A lone tryptophan sat on the exposed beta sheet of the bacterial small ribosomal subunit protein bS6, with hydrophobic side chains beside it and charged ones around the rim. That surface was the site for the antibody Fv we will follow.

The target sequence: MNKYELALVVNAKIEDDARAAVVEKAKEYVTRAGGTITEVEEWGKKKLAYEIQKMSEGFFYFIQFDASASAPAQIEHKVRIMDNVLRFLCVRKDEA

The starting heavy and light variable domains: VH: EVTLKESGPALVKPTQTLTLTCTFSGFSLSNPNYGVGWIRQPPGKALEWLANIDWDDAKYYNPSLKNRLTISKDTSKNQVVLTMTNMDPVDTATYYCARVTFLSIDVWGQGTMVTVSS VL: DIQMTQSPSSLSASVGDRVTITCLASEDIDGLLAWYQQKPGKAPKLLIYAASRSYSGVPSRFSGSGSGTDYTLTISSLQPEDFATYYCQQQWYPPLTFGGGTKVEIK

Here is the predicted structure of the unmutated complex.
Amino acid sequence: MNKYELALVVNAKIEDDARAAVVEKAKEYVTRAGGTITEVEEWGKKKLAYEIQKMSEGFFYFIQFDASASAPAQIEHKVRIMDNVLRFLCVRKDEA
Amino acid sequence: EVTLKESGPALVKPTQTLTLTCTFSGFSLSNPNYGVGWIRQPPGKALEWLANIDWDDAKYYNPSLKNRLTISKDTSKNQVVLTMTNMDPVDTATYYCARVTFLSIDVWGQGTMVTVSS
Amino acid sequence: DIQMTQSPSSLSASVGDRVTITCLASEDIDGLLAWYQQKPGKAPKLLIYAASRSYSGVPSRFSGSGSGTDYTLTISSLQPEDFATYYCQQQWYPPLTFGGGTKVEIK
């Protein structure tokens, strides 16, 4: 089991309830890939470093989880096609 | 394993155009989360960002060099090409290509030294 | 453009020392700051992203902190392999910009 973090940027122009649903779906993809969520950190609304997809703002989340090495590819495949996810990245966090 | 490798000439004469190719593996620019960028480092000096190209062909250039730089990609070949016109001895540096995410420049090539002299 | 001012430009330290390097941004970069380690003749390696988040394979003695304009990289107990040059870099807004570097040398 390895430690991972899913960084997630969610569309700022959707309602709070819709945004929460996006985050819950992303968490579901983590658990369906066999991951165990250990922490969810919210950075709130931030301006985007690039004007990615011409969006100027997004809500940043960091979902920490433990999973096997096969989980990141499964999670990223599902998250890539989610509506209202502007950016995502799965980062391995284990010390070498 | 993600790797990137720079290729191009080691020596360029002043006023010539430099063309560098970045060939990478372990990721694709069909993935919206990744871009490729170029960074240079003159001997003994700090790092300087040159340009990025994103999955959707969005391009970003260092404004101090904007008129001299062109970046392009061939997603099917996993290649990114940088051209820099009107080379000058002050452009002597190690040139790196690297994978860029919205959080960082996370994987770097080994770099290629380009010397500009007559 | 966002200017990154890194200090000190160089320092000498002994194995086991606590080392602190600072990076000041000319405007708020909202925590989107990265730290890199570079050894002579080698490419930089990412250590820290998003101010405080360790990249894969980075020893726990490396930590980052800060917010707004003020950021810090700390090496809690310096090891022989940590003698290198360290760079901060803002990932907030293009052009992406680096600090001038901090050379950490053995005393």
């Amino acid at each position: 089991m390895n430690k991972y973090e899913l960084a997630l940027v969610v569309n700022a122009k959707i309602e709070d309830d819709a945004r929460a649903a996006v985050v819950e779906k992303a968490k579901e993809y983590v658990t369906r890939a066999g991951g165990t969520i250990t922490e969810v950190e919210e950075w709130g609304k931030k301006k985007l470093a690039y004007e990615i997809q011409k969006m100027s703002e997004g809500f940043f989340y960091f979902i920490q989880f433990d999973a096997s090495a096969s989980a990141p590819a499964q999670i990223e495949h599902k998250v890539r096609i989610m509506d209202n996810v502007l950016r995502f990245l799965c980062v391995r966090k284990d010390e070498a | 394993e993600v790797t990137l490798k720079e290729s191009g000439p080691a020596l360029v004469k002043p006023t010539q155009t430099l063309t560098l190719t970045c060939t990478f593996s372990g990721f694709s620019l069909s993935n919206p989360n990744y871009g490729v960028g170029w960074i240079r480092q003159p001997p003994g000096k700090a790092l300087e960002w040159l340009a990025n190209i994103d999955w959707d062909d969005a391009k970003y250039y260092n404004p101090s060099l904007k008129n001299r730089l062109t970046i392009s990609k061939d997603t099917s070949k996993n290649q990114v090409v940088l051209t820099m016109t009107n080379m000058d001895p002050v452009d002597t540096a190690t040139y790196y290509c690297a994978r860029v995410t919205f959080l960082s420049i996370d994987v770097w090539g080994q770099g290629t030294m380009v010397t500009v002299s007559s | 453009d966002i200017q990154m001012t890194q200090s000190p430009s160089s320092l000498s330290a002994s194995v086991g020392d606590r080392v602190t390097i600072t990076c000041l941004a000319s405007e708020d970069i909202d925590g989107l700051l990265a730290w890199y380690q570079q050894k002579p003749g080698k490419a930089p390696k990412l250590l820290i992203y998003a101010a405080s988040r360790s990249y894969s394979g980075v020893p726990s003695r490396f930590s980052g902190s800060g917010s707004g304009t003020d950021y810090t990289l700390t090496i809690s107990s310096l090891q022989p392999e940590d003698f290198a040059t360290y760079y901060c870099q803002q990932q907030w807004y293009p052009p992406l910009t680096f600090g001038g570097g901090t050379k950490v040398e053995i005393k």

Every structure and outcome here was computed, and none was measured. Numbering runs sequentially along each chain, not by an antibody scheme. Binder residues are labelled heavy or light, and the rest belong to the target.

In the starting model, heavy F102 in CDR-H3 lay against V9, F60, R87 and F88. CDR-H1 approached R80, light A50 rested on the tryptophan, W43, and light R53 paired with E5 and E41. Each step made one or more swaps in the best design so far, the incumbent.

Step 1 combined heavy Y60I, heavy L103I and light G31I. The tyrosine had rested on Y50, the leucine had grazed A7 and L89, and the glycine had just reached W43. Predicted affinity fell sharply, and the antibody could no longer be placed reliably. Lost aromatic packing or crowding by the branched isoleucines may have been responsible, but no swap could be singled out.

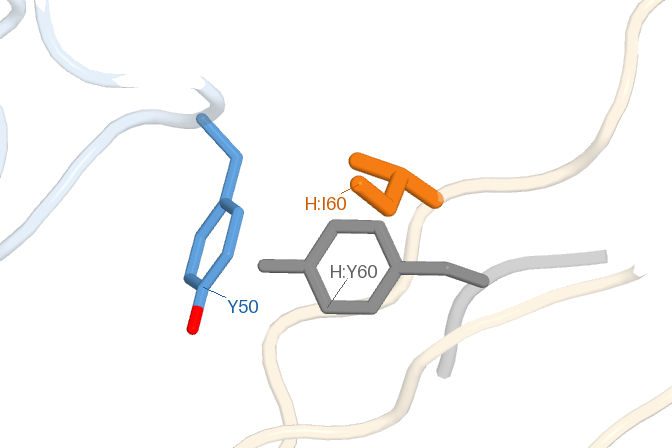
Heavy Y60I beside Y50, with the old side chain gray, the new one orange and the target blue. Each close-up shows one of several predicted models, with close polar atoms joined by dashes; a bond that most other predictions lack is treated as absent in the text.

Step 2 paired heavy F102E, at the patch around V9 and F60, with light L32W, where leucine had brushed W43 and F60. The result was a far poorer predicted binder with no dependable pose. Burying a carboxylate among hydrophobic groups was probably costly, though the bulky tryptophan may have contributed.

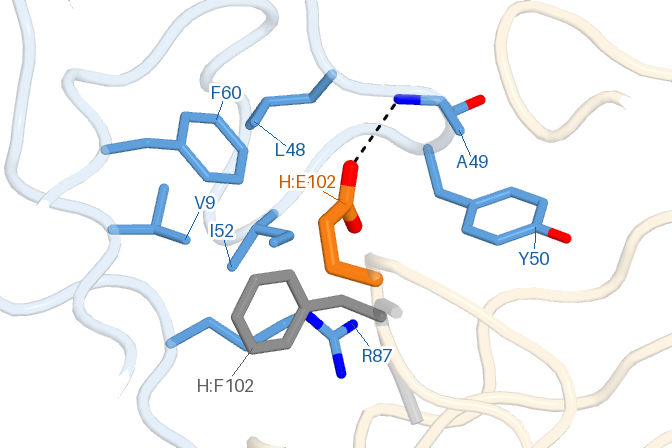
Heavy F102E among target residues including V9, F60 and R87.

Step 3 tried heavy P32D alone, replacing a CDR-H1 proline that leaned on R80. The modelled interface improved, and this became the incumbent. The aspartate formed a salt bridge with R80 and lay against F88, while heavy N31 also met R80. The charge pairing apparently outweighed a lost hydrogen bond from heavy N33 to the F88 backbone.

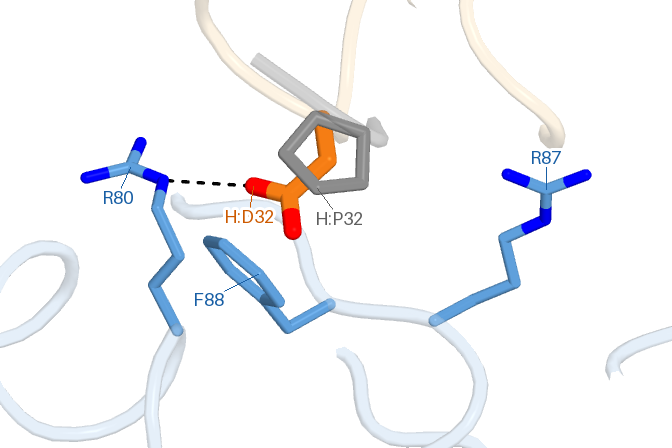
Heavy P32D with R80, R87 and F88.

Step 4 made light W92Y in CDR-L3, where tryptophan had only skimmed K47 and A49. Predicted affinity rose, and the swap was kept. Tyrosine settled against K47, suggesting that the smaller ring fitted more readily along the lysine's hydrocarbon stem.

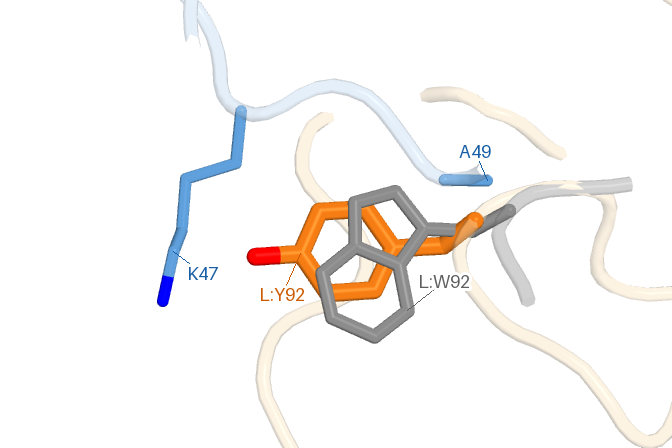
Light W92Y near K47 and A49.

Next door, step 5 introduced light Q91H at a glutamine in faint contact with A49. The prediction hardly moved, so the incumbent stayed. Histidine made the same marginal contact and seemed to find no new partner.

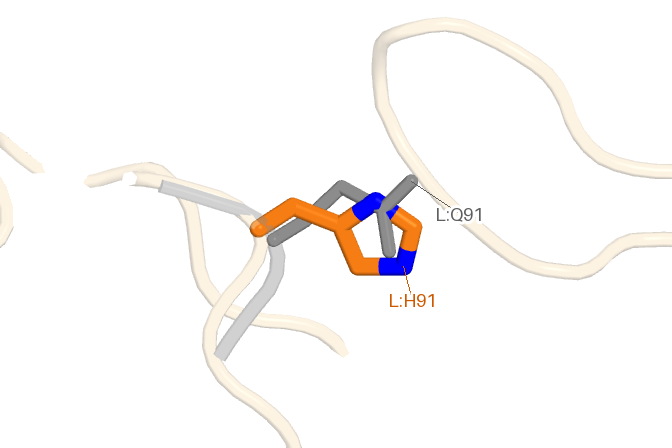
Light Q91H, with no target residue close enough to draw.

Step 6 brought together heavy F102T, light S54N and light S56N. The phenylalanine had covered A7, V9, F60, R87 and F88, while the serines used their backbones to hydrogen-bond with K93 and R92, respectively. A large predicted loss followed, leaving no trustworthy pose. Threonine was probably too small to replace the ring, although the asparagines could not be cleared of blame.

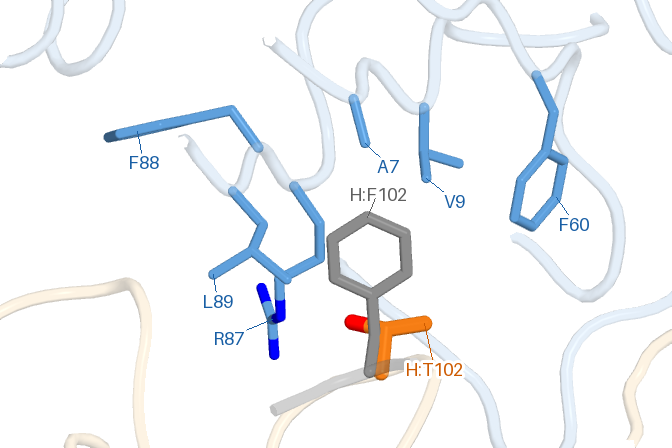
Heavy F102T with A7, V9, F60, R87, F88 and L89.

Step 7 restored proline with heavy D32P. In the incumbent's model, the aspartate was only lightly touching R80 and F88. Predicted affinity fell, and aspartate stayed. Proline merely grazed R80, consistent with an acid being useful near that arginine even without a steady salt bridge.

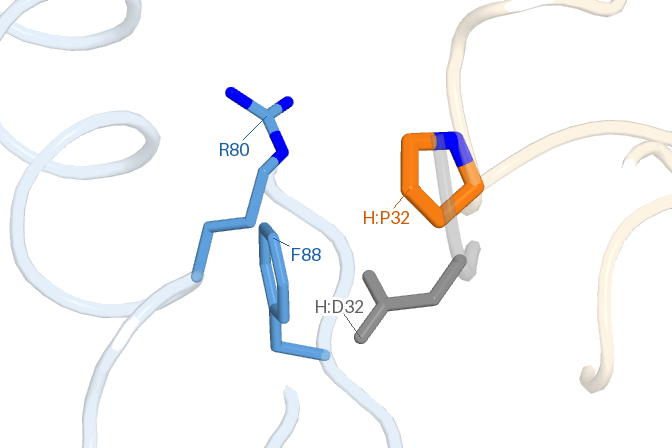
Heavy D32P beside R80 and F88.

Step 8 joined heavy N33P to light S54L. The asparagine had contacted F88 and hydrogen-bonded to its backbone, and the serine's backbone had bonded to K93. Predicted binding was about level, and neither swap was carried forward. Proline lay against F88 and L89, perhaps trading the hydrogen bond for packing. Leucine retained the K93 bond, which needed no particular side chain.

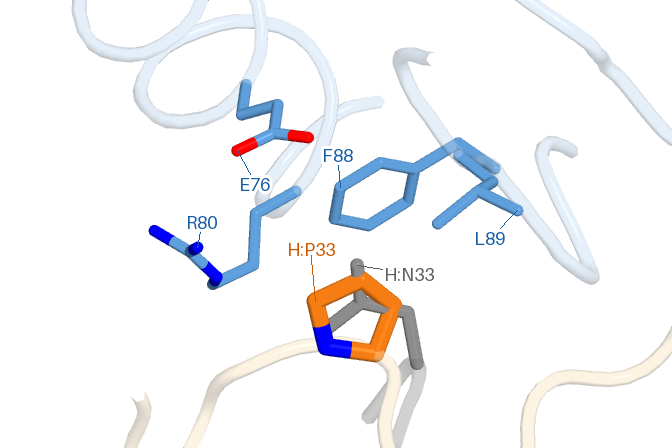
Heavy N33P with E76, R80, F88 and L89.

Step 9 made heavy T101W, heavy F102Q and light Q91I. The threonine had rested on L89, the phenylalanine had occupied its hydrophobic patch, and the glutamine had brushed A49. The modelled interface deteriorated severely. Tryptophan reached A7 and L89, and isoleucine still brushed A49, but heavy Q102 met only L48 and F60. The light chain also lost packing against V91 and backbone bonds to R92 and D94. Every design lacking heavy F102 had fared badly, which implicated that ring, though it was never swapped alone.

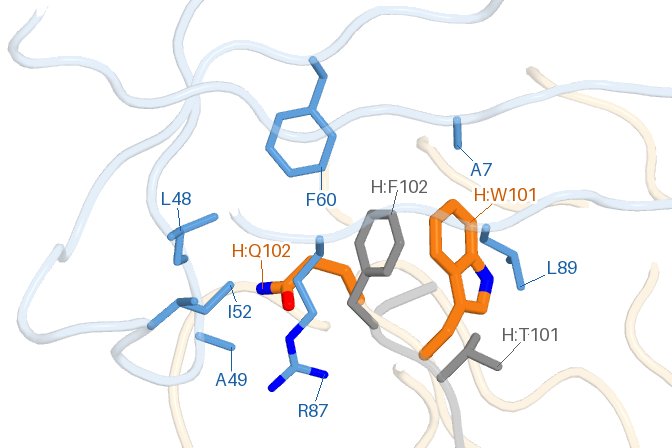
Heavy F102Q and T101W among target residues including A7, L48, F60 and L89.

Step 10 combined heavy N31W and N33W with light R53Q and S56D. The asparagines had been near R80 and on F88, respectively. The arginine had bridged to E5 and E41 while lying on F62, and the serine had held R92. This was a poorer predicted binder, despite several new contacts. Heavy W31 made a backbone hydrogen bond to R80, heavy W33 spread over L86, R87 and F88, and light D56 formed a salt bridge with R92. Light Q53, however, only hydrogen-bonded to K93, so leaving the glutamates unpaired plausibly cost more than the rest supplied.

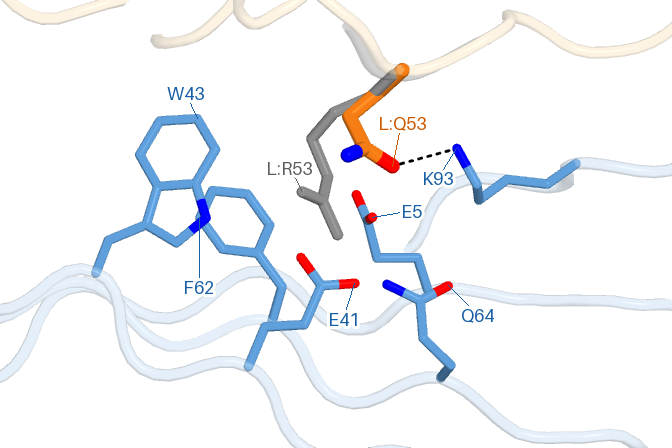
Light R53Q with target residues including E5, E41, F62 and K93.

In step 11, light G31D replaced a glycine at the edge of W43, and light Y92F removed the hydroxyl from the ring on K47. The pair gave a predicted loss. Aspartate pressed against W43, and phenylalanine still met K47. The contacts gave no clear explanation, and either a charge against the indole or the missing hydroxyl might have mattered.

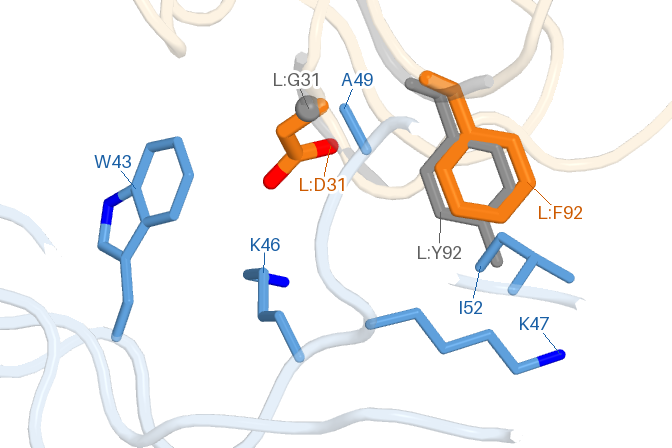
Light Y92F and G31D near W43, K46 and K47.

Step 12 tested heavy D32P, W55Y and A58D. The aspartate had skimmed R80 and F88, the tryptophan had grazed R87, and the alanine had no consistent partner. Predicted affinity dropped. Proline's backbone bonded to R87, while the other new side chains gained nothing. Since the proline swap had been unfavorable alone, it was the likeliest cause.

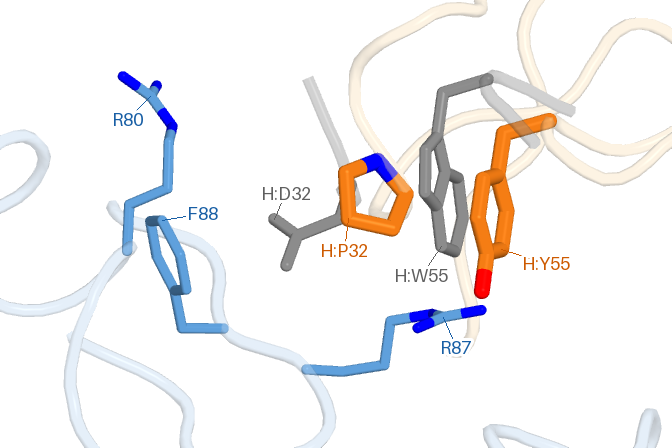
Heavy D32P and W55Y with R80, R87 and F88.

Step 13 made light Y92K and Y93S, replacing tyrosines that lay against K47 and A49, respectively. This produced a better predicted binder and a new incumbent. Lysine only brushed K47, A49 and Y50, while serine maintained the A49 contact. Those contacts did not explain the gain, though they suggested that neither ring was indispensable.

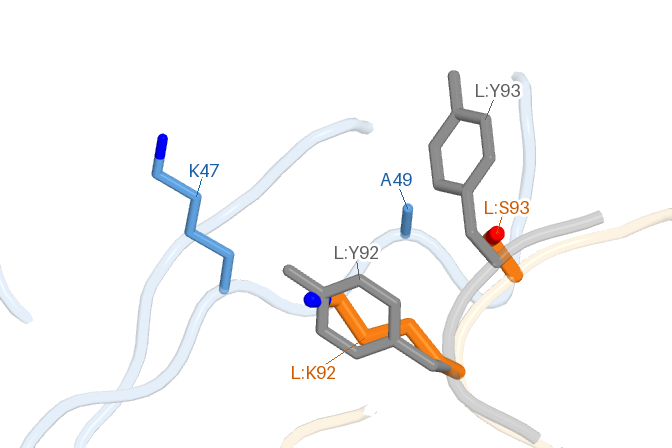
Light Y92K and Y93S beside K47 and A49.

Step 14 combined heavy Y34F and W55H with light L32F and K92Y. Beforehand, the tyrosine had rested on L89 and the tryptophan had lacked a steady contact. The leucine had just reached W43 and F60, and the lysine had sat loosely near K47. The modelled interface improved, and all four swaps were kept.

Light F32 now nestled against W43, K46 and F60, plausibly filling an aromatic corner better than leucine. Light Y92 lay along K47 and added a backbone hydrogen bond, heavy F34 retained L89, and heavy H55 grazed R87. Elsewhere, light D30 paired with K46, and heavy D32 exchanged a salt bridge with R80 for a backbone bond to R87. The credit belonged to the set.

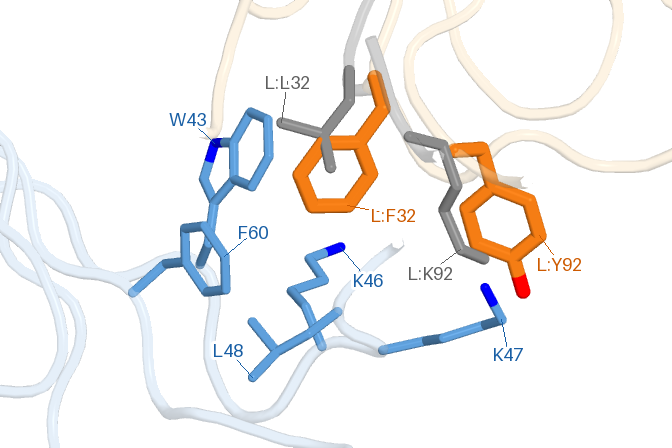
Light L32F and K92Y with W43, K46, K47, L48 and F60.

Step 15 made heavy N31D, at an asparagine on the fringe of R80. Predicted affinity was essentially unchanged, and the incumbent stood. A salt bridge to R80 did form, but perhaps it only repaid the cost of drawing the charges out of water.

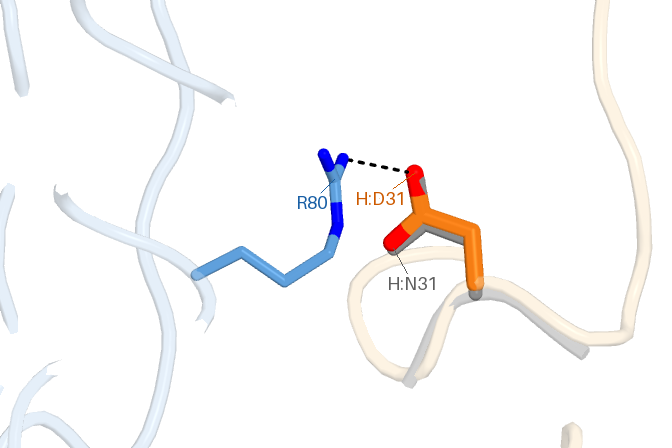
Heavy N31D beside R80.

Step 16 tried light R53L alone, replacing the arginine that lay on F62 and paired with E5 and E41. The modelled interface deteriorated. Leucine preserved the F62 contact, and heavy L103 joined it there, but the salt bridges were gone. As with glutamine earlier, a neutral side chain seemed a poor match for this acidic patch.

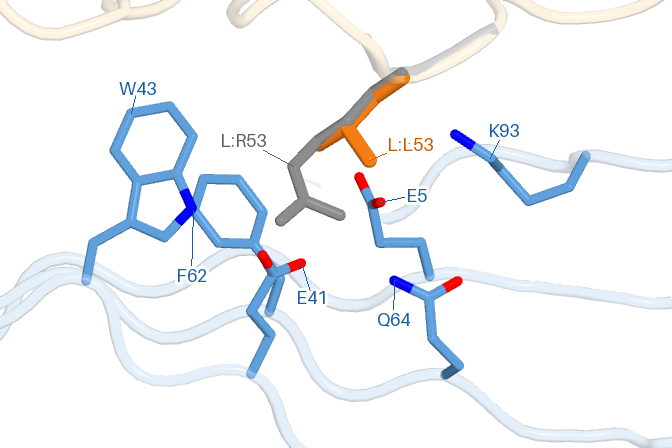
Light R53L with target residues including E5, E41, W43 and F62.

Step 17 combined heavy N31D, heavy D54M and light Q91H. The asparagine had been marginally in touch with R80 and the glutamine with A49, while the CDR-H2 aspartate had no stable partner. Together they delivered a predicted gain and became the incumbent.

Heavy D31 paired with R80. Heavy M54, heavy V100 and light H91 gathered around Y50, with the histidine also hydrogen-bonding to it, and heavy D32 and H55 met I52. The other two swaps had each been neutral alone, so methionine's flexible, nonpolar side chain was a plausible contributor, but it may have needed their company.

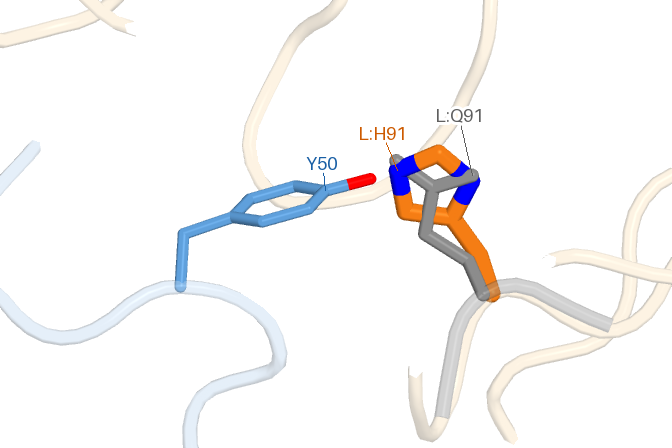
Light Q91H beside Y50.

Step 18 made heavy D32E, D56G and T101R, along with light D30M. Heavy D32 had contacted I52 and R87, heavy D56 had brushed E51, heavy T101 had rested on L89, and light D30 had paired with K46. Predicted affinity fell steeply. Glutamate only skimmed Q53 and R87, glycine found no partner, and methionine lost the K46 salt bridge. Arginine kept L89 and bonded to the F88 backbone, but neighboring heavy residues lost their packing against L89, I52 and A7. Crowding and the missing charge pair may both have contributed.

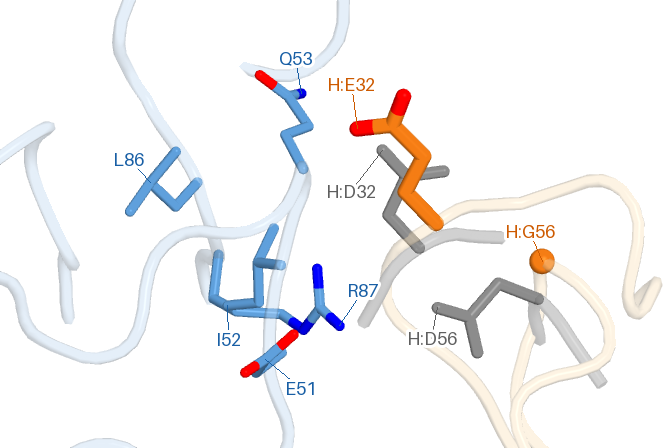
Heavy D32E and D56G with E51, I52, Q53, L86 and R87.

The design from step 17 was therefore the best overall, and a far better predicted binder than the start. It carried heavy N31D, P32D, Y34F, D54M and W55H, with light L32F, Q91H, W92Y and Y93S.

Its sequence: VH: EVTLKESGPALVKPTQTLTLTCTFSGFSLSDDNFGVGWIRQPPGKALEWLANIMHDDAKYYNPSLKNRLTISKDTSKNQVVLTMTNMDPVDTATYYCARVTFLSIDVWGQGTMVTVSS VL: DIQMTQSPSSLSASVGDRVTITCLASEDIDGFLAWYQQKPGKAPKLLIYAASRSYSGVPSRFSGSGSGTDYTLTISSLQPEDFATYYCQQHYSPPLTFGGGTKVEIK

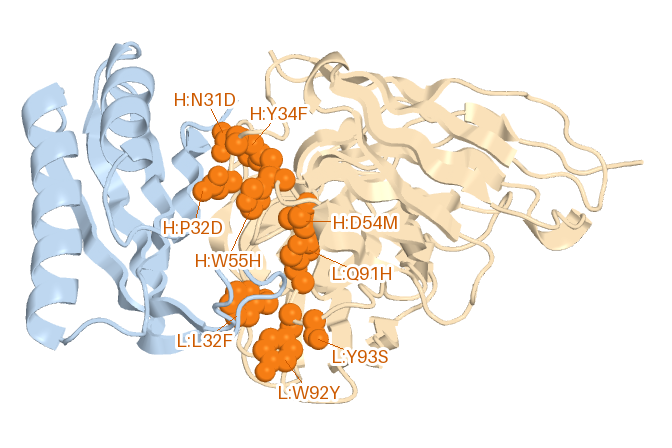
The whole final complex, with the target pale blue, the binder pale orange and side chains that differ from the start as orange spheres.

So what did this target want? The predictions favored an aromatic center, with heavy F102 on the patch around V9, F60 and F88. At the rim, they favored arginine at light 53 facing E5 and E41, aspartate over proline at heavy 32 near R80 and R87, and tyrosine over tryptophan at light 92 beside K47. Each of those rim preferences had support from a single swap. Grouped swaps gave more tentative support to phenylalanine at light 32 against W43, an acid at light 30 facing K46, and heavy M54, heavy Y60 and light H91 surrounding Y50.

The predictions went against designs that put a small or polar residue at heavy 102 or removed the charge at light 53. Larger side chains at heavy 101 or light 31 appeared only in losing combinations and so warranted caution. An added salt bridge was no guarantee of a predicted gain, and the favored designs kept the hydrophobic center intact while adjusting the fit around it.